# Shaping a nanobody against ribosomal protein bS6

A lone tryptophan sits on a strand of the target, the bacterial small ribosomal subunit protein bS6. Around it lie charged residues, a loop carrying methionine and tyrosine, and a helix.

Target sequence: MSTRRLYETTYIINAALEDAEIEESIARISEYIVQHGGTIQELNRWGRRRMAYPIKKKYNGYYVHCIFEAPPSSIPVIDRYLILDDSVLRHLTLQLSERLIEYRTQRMAAPTEQPAEVSAEKAPAEQATQE

Starting nanobody (VHH): QVKLEESGGGSVQTGGSLRLTCAASGRFSRIIAMGWFRQAPGKEREFVSGIDYFSGDTGYADSVKGRFTISRDNAKNTVDLQMNSLKPEDTAIYYCAAEAVVLSSGRSVLDEYWGQGTQVTVSS

Predicted structure:
């Protein structure tokens, strides 16, 4: 059995495209991930980010976030597809850190709502690295 | 969830300098961007400067380019805004803002967070 790891890819679709074209791009990319060994766990349509355009105009676009499980050998293939897809302005694929995986597993298996106000402790998100 | 706390505001004369700091705390998967907006009396809130954690790139409003420098400390989840050559028109409430990914009801949600603001006053 191939070793499988959790990855997240965030990609930016050209916001000049119509909504239907954006959805087609999301579907095409999702199919490619699955065809190359990925199992999608989350697909989140983040949309336009308020801070992206003011920082750099080229970051303006429709943001999509996908968490998937795959063998590491699938990642260069999926990354190359995202580089070559004309609808994708930029992407970033990261392997989830062991701490983040553990944190997600605990919260997803038995979600517990807690007041956010008092014992504010940071999540272990600092381990994510850019590729 | 995420709390943002600003510090370093205050009063200074024209030509002076101030350094603002914003610290993010709470539970989150990652910060995607952090930065500063400001609002002067009778005006709309406007972007000042930000760092995109996705790319590492920084951005500045035209009115502050060359005078303000934003930097981050990943270990402490802070961003600093060094404001030099201050002018009376820089007088405003400065708000820290962040975009962060949090786990909410088992899903990764991207949300916006804001500090309470810190007053910067530049006198003639």
């Amino acid at each position: 059995m191939s070793t499988r790891r959790l990855y997240e890819t965030t990609y930016i679709i050209n916001a000049a495209l119509e909504d239907a074209e954006i959805e087609e791009s999301i579907a095409r990319i999702s199919e490619y991930i699955v065809q190359h060994g990925g199992t999608i766990q989350e697909l989140n349509r983040w949309g336009r980010r308020r801070m992206a355009y003011p920082i750099k105009k080229k970051y303006n676009g429709y943001y999509v976030h996908c968490i998937f499980e795959a063998p590491p050998s699938s990642i260069p293939v999926i990354d190359r597809y995202l580089i070559l897809d004309d609808s994708v302005l930029r992407h970033l694929t990261l392997q989830l850190s062991e701490r983040l995986i553990e944190y997600r597993t605990q919260r997803m298996a038995a979600p517990t709502e807690q007041p956010a106000e008092v014992s504010a402790e940071k999540a272990p998100a600092e381990q994510a690295t850019q590729e | 969830q995420v709390k943002l706390e600003e510090s370093g505001g205050g009063s200074v004369q024209t030509g002076g300098s101030l350094r603002l700091t914003c610290a993010a705390s709470g539970r989150f998967s990652r910060i995607i961007a952090m930065g500063w907006f400001r609002q002067a009396p009778g005006k709309e809130r406007e972007f000042v400067s930000g760092i995109d954690y996705f790319s590492g790139d920084t951005g500045y409003a035209d009115s502050v380019k060359g005078r303000f420098t934003i930097s981050r400390d990943n270990a402490k989840n802070t961003v600093d805004l060094q404001m030099n050559s201050l002018k009376p028109e820089d007088t405003a409430i400065y708000y820290c803002a962040a975009e962060a990914v949090v786990l909410s009801s088992g899903r990764s949600v991207l949300d916006e967070y804001w500090g309470q603001g810190t007053q910067v006053t530049v006198s003639s």

The structures and outcomes here are all computed, and no binding has been measured. Numbering runs sequentially along each chain, not by an antibody scheme. Every mutation is in the binder and is made on the best design so far.

## Round 1: Y53F and A97L

What happens when Y53F removes a hydroxyl in CDR2 and A97L adds bulk in CDR3?

Result: Predicted binding is much weaker. A97 only grazes target M51, and neither new residue finds a steady partner. The binder shifts, losing packing against target I55 and T10, so leucine may fit poorly in this setting.

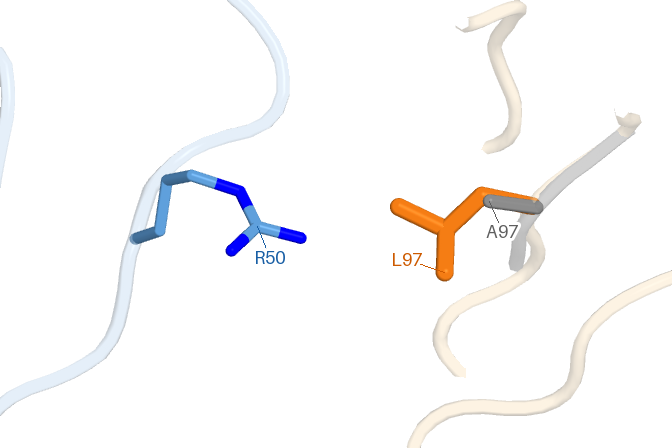
A97L near target R50, with the old side chain gray, the new one orange and the target blue. Here and below, any dashes link polar atoms that lie close in one sampled model; the text goes by what most predictions agree on, which may be fewer bonds.

## Round 2: E99M and S104R

How does a more positive CDR3 fare, through E99M and S104R?

Result: Predicted binding hardly changes. Methionine keeps the packing on target M51 but gives up glutamate's salt bridge to target R49 and its hydrogen bonds to the backbone. The arginine merely brushes the target's tail. New hydrogen bonds elsewhere may offset the losses.

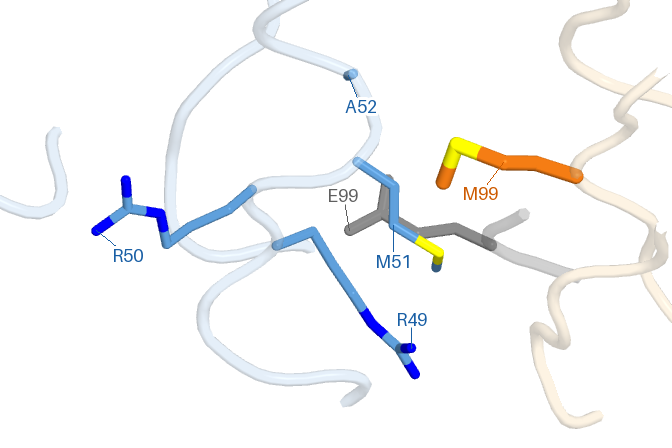
E99M beside target R49, R50, M51 and A52.

## Round 3: A33L and D52K

What if A33L enlarges a CDR1 residue while D52K reverses a CDR2 charge?

Result: The pair gives far weaker predicted binding, with no reliable pose. A33 rests on target M51, and D52 pairs with target R49. Crowding by leucine and repulsion by lysine are both plausible causes.

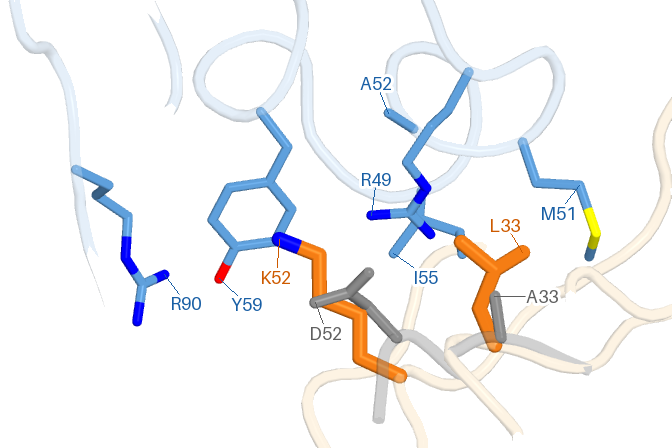
D52K and A33L overlaid on the earlier pose, near target R49, M51 and Y59.

## Round 4: R30Y, E99M and L103I

Suppose R30Y puts a ring in CDR1, alongside E99M and L103I in CDR3. What follows?

Result: Predicted binding weakens. Tyrosine lies against target E8 and L94, and isoleucine keeps leucine's helix contacts while adding target M108. Salt bridges to target E8, R49 and R50 disappear, however, which may outweigh the gains.

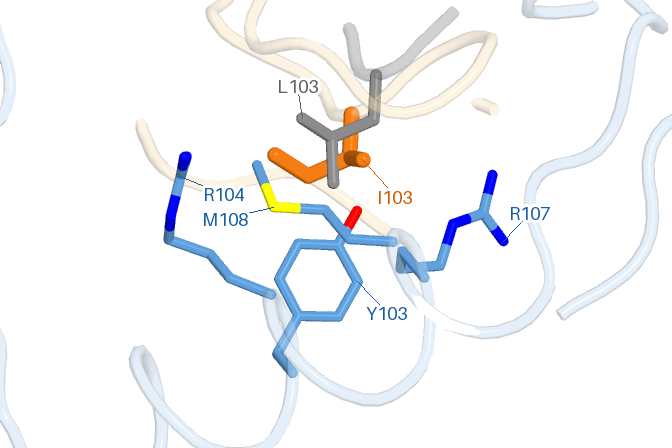
L103I beside target Y103, R104, R107 and M108.

## Round 5: I32V, V101T and L110N

What comes of trimming CDR1 with I32V and making CDR3 more polar with V101T and L110N?

Result: Binding is predicted to be much weaker, and the pose becomes uncertain. Originally, V101 and L110 cover target W46, while I32 leans on target R49. Polar side chains probably suit the tryptophan's broad face poorly.

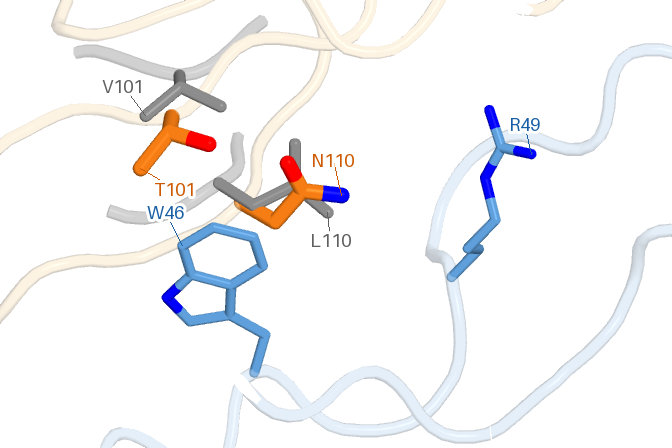
L110N and V101T near target W46 and R49.

## Round 6: R30Y and E99M

How do R30Y and E99M behave without L103I?

Result: Predicted binding is again weaker than the start's, so the decline does not require L103I. Tyrosine hydrogen-bonds to target T10 but cannot form arginine's salt bridge with target E8. Methionine has no lasting contact in the shifted pose.

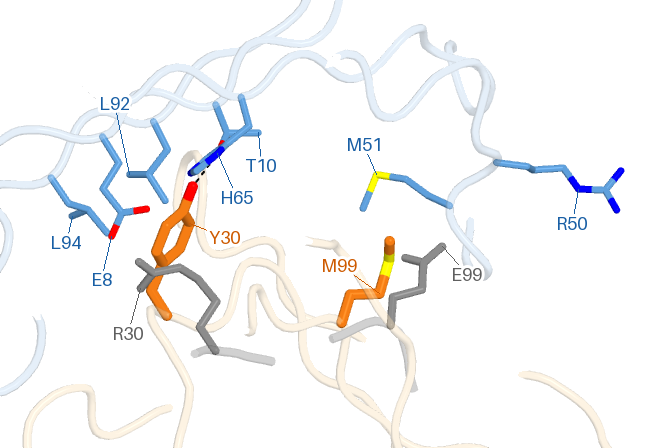
R30Y and E99M with target E8, T10, M51 and L94.

## Round 7: R27D and F54S

What is the net effect of a CDR1 charge reversal, R27D, and removing a CDR2 ring, F54S?

Result: Predicted binding stays about level. Aspartate turns a like-charge encounter with target R107 into a salt bridge, while serine loses the ring's packing on target T10, I12, H91 and L92. The effects may cancel. The start remains the best design so far.

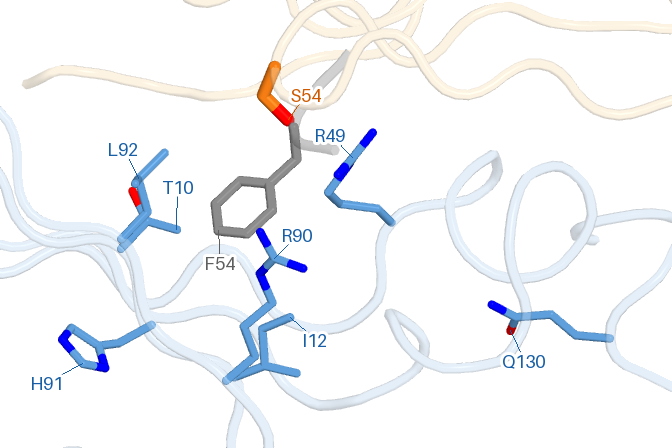
F54S near target T10, I12, H91 and L92.

## Round 8: R30G, S55G and S104R

What do glycines in CDR1 and CDR2, R30G and S55G, do together with S104R?

Result: Predicted binding is stronger, and all three are carried forward. Hydrogen bonds from binder S29 and the G30 backbone replace the salt bridge to target E8. Position 55 loses its hydrogen bond to target Y59, but binder D52 gains one. The new arginine only skims the tail. Glycine's flexibility may let the loops settle into this shifted pose.

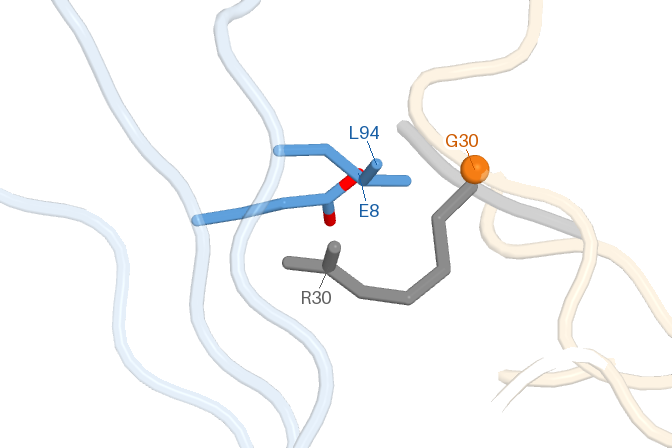
R30G near target E8 and L94.

## Round 9: A97L and E99M

On this new background, what do A97L and E99M bring to CDR3?

Result: They strengthen predicted binding, and both are kept. Position 97 moves its contact from target Y53 to A52. Methionine trades glutamate's hydrogen bond to the target A52 backbone for packing across M51 and A52. Neither mutation was part of an earlier gain, so the shifted pose may be what accommodates them.

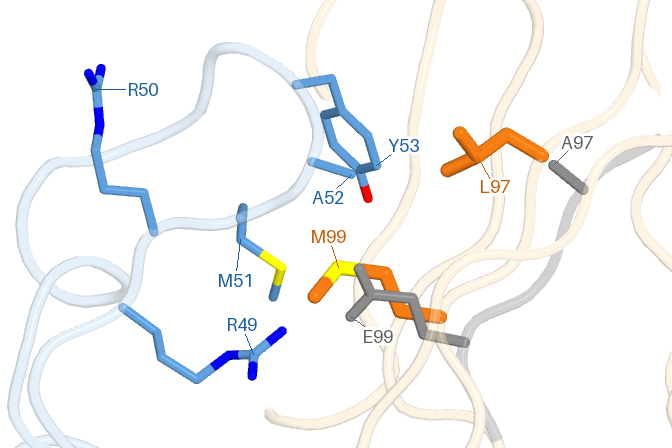
E99M and A97L beside target M51, A52 and Y53.

## Round 10: G50Y, F54L and S108N

What about G50Y and F54L in CDR2, with S108N in CDR3?

Result: Much weaker binding is predicted, without a dependable pose. Tyrosine may crowd target Y53, which glycine just touches. The other mutations may disturb F54's broad packing on the target's strands and S108's hydrogen bonds to target E42 and R104.

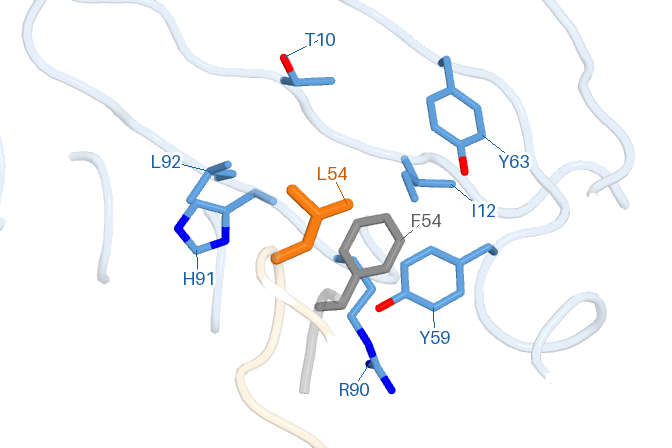
F54L among target T10, I12, Y59 and L92.

## Round 11: F54I and D57E

How does CDR2 respond to a branched side chain, F54I, and a longer acid, D57E?

Result: Predicted binding is weaker. Isoleucine retains the strand contacts but loses target M51 and Y59. Glutamate lies against target Y53, abandoning aspartate's salt bridges to target K56, K58 and R90. Preserving a charge need not preserve its partners.

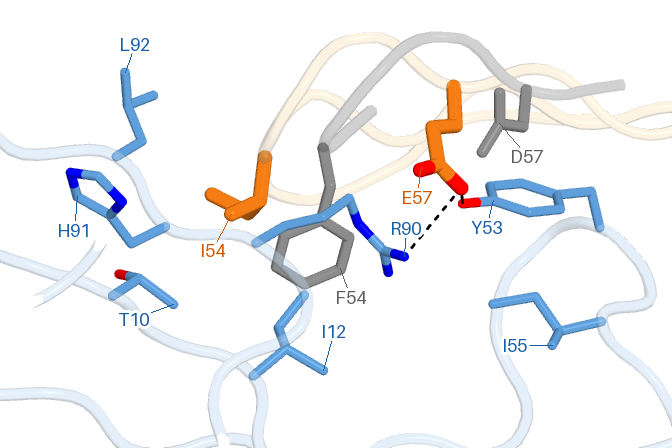
F54I and D57E with target T10, I12, Y53 and R90.

## Round 12: I31P, Y53F and A100I

What happens with one mutation in each CDR: I31P, Y53F and A100I?

Result: Predicted binding grows stronger, making this the best design so far. Before and after, binder positions 31 and 53 only graze target L92, and position 100 has no steady partner. The pose shifts, bringing binder S29 onto target L94 and binder I32 onto target T10. The mutated residues' own contacts do not explain the gain.

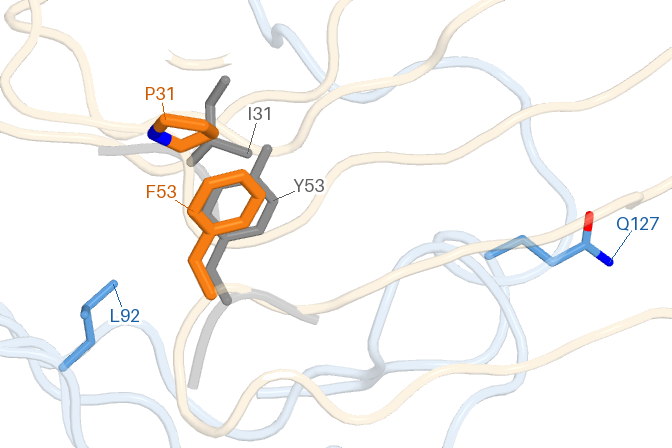
I31P and Y53F near target L92 and Q127.

## Round 13: I32V and G59Y

What if I32V shortens a CDR1 side chain while G59Y adds a ring to CDR2?

Result: Predicted binding is far weaker. Valine loses the contact with target T10. Glycine sits close to target P54 and I55, whereas tyrosine meets target Y103 and R107 in a different pose. Perhaps the ring cannot fit the original arrangement.

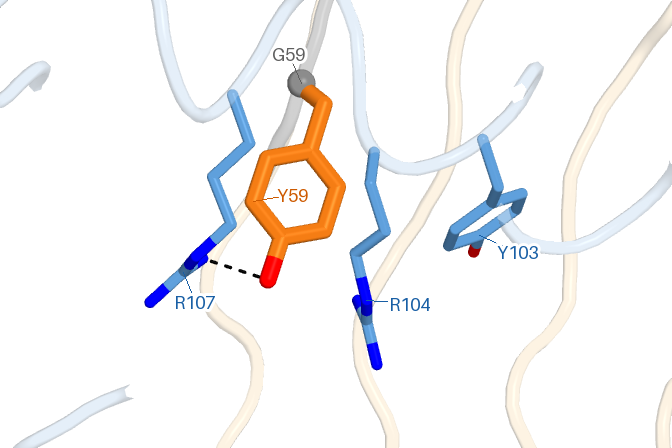
G59Y near target Y103, R104 and R107.

## Round 14: L103D and L110Q

How does the interface respond when two CDR3 leucines turn polar, as L103D and L110Q?

Result: Predicted binding weakens sharply, and no trustworthy pose emerges. L103 lies along target R104 and R107, and L110 against target W46, R49 and Y63. Arginine has a greasy stem as well as a charged tip, which may explain why leucine suits these spots.

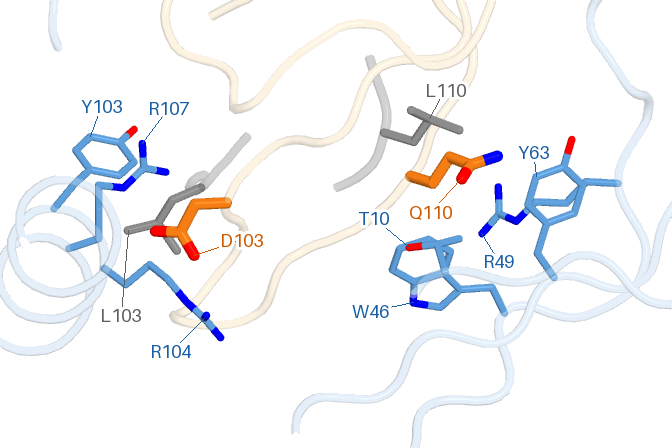
L110Q and L103D with target W46, R49, R104 and R107.

## Round 15: I32Y, V101F and V109I

What does extra bulk do, through I32Y in CDR1 and V101F and V109I in CDR3?

Result: The variant has much weaker predicted binding and cannot be placed with confidence. I32 already meets target T10, and V101 meets target W46 and H65, so rings may overfill these spaces. V109 makes only glancing contact with the tryptophan.

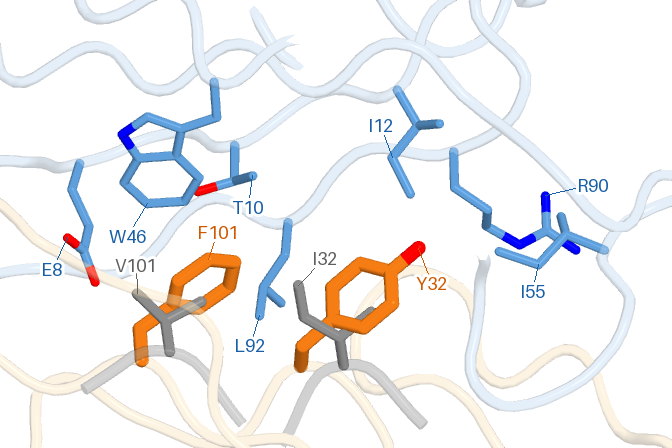
V101F and I32Y near target T10, I12 and W46.

## Round 16: M34Y, L110D and D111S

What follows from M34Y in CDR1, with L110D and D111S moving a charge along CDR3?

Result: Predicted binding is much weaker, with the pose unresolved. The M34 backbone hydrogen-bonds to target Y53, while D111 has no regular partner. Aspartate in leucine's place against target W46 is a likely cost, though it is not tested alone.

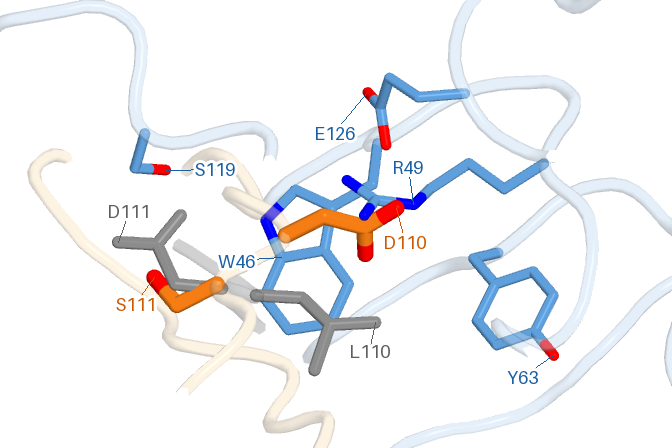
L110D and D111S overlaid on the earlier pose, near target W46, R49 and Y63.

## What this target wants

The best design overall comes from round 12, with far stronger predicted binding than the start. It carries R30G, I31P, Y53F, S55G, A97L, E99M, A100I and S104R.

Its sequence: QVKLEESGGGSVQTGGSLRLTCAASGRFSGPIAMGWFRQAPGKEREFVSGIDFFGGDTGYADSVKGRFTISRDNAKNTVDLQMNSLKPEDTAIYYCLAMIVVLRSGRSVLDEYWGQGTQVTVSS

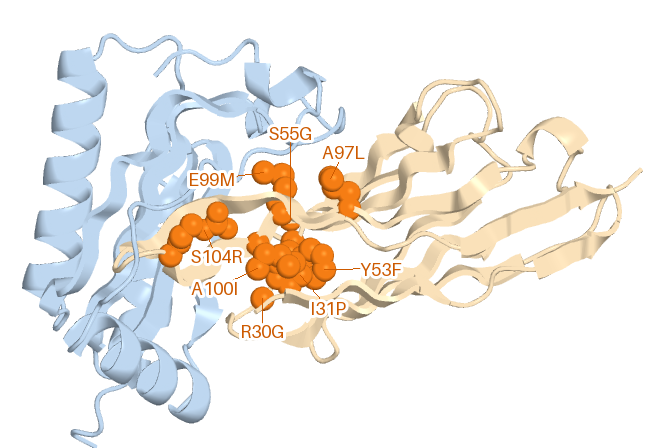
The whole complex, with the target pale blue, the binder pale orange and mutated side chains as orange spheres.

The predictions favor moderately sized hydrophobic residues in CDR3: V101 and L110 over target W46, L103 along the helix arginines, and, once the pose allows, L97 and M99 against the target loop from M51 to Y53. Binder F54 covers the strands around target T10 and L92, although its loss is tolerated alongside R27D.

Around this packing, they favor short polar side chains: D52 at target Y59, D57 at target K56 and R90, S29 at target E8, and S108 at target E42 and R104. Glycines at binder positions 30 and 55 accompany the preferred pose.

They disfavor designs with a polar residue at binder position 110, lysine at 52, or rings at 32, 50, 59 or 101. Because mutations always come in groups here, each single-position preference remains an inference.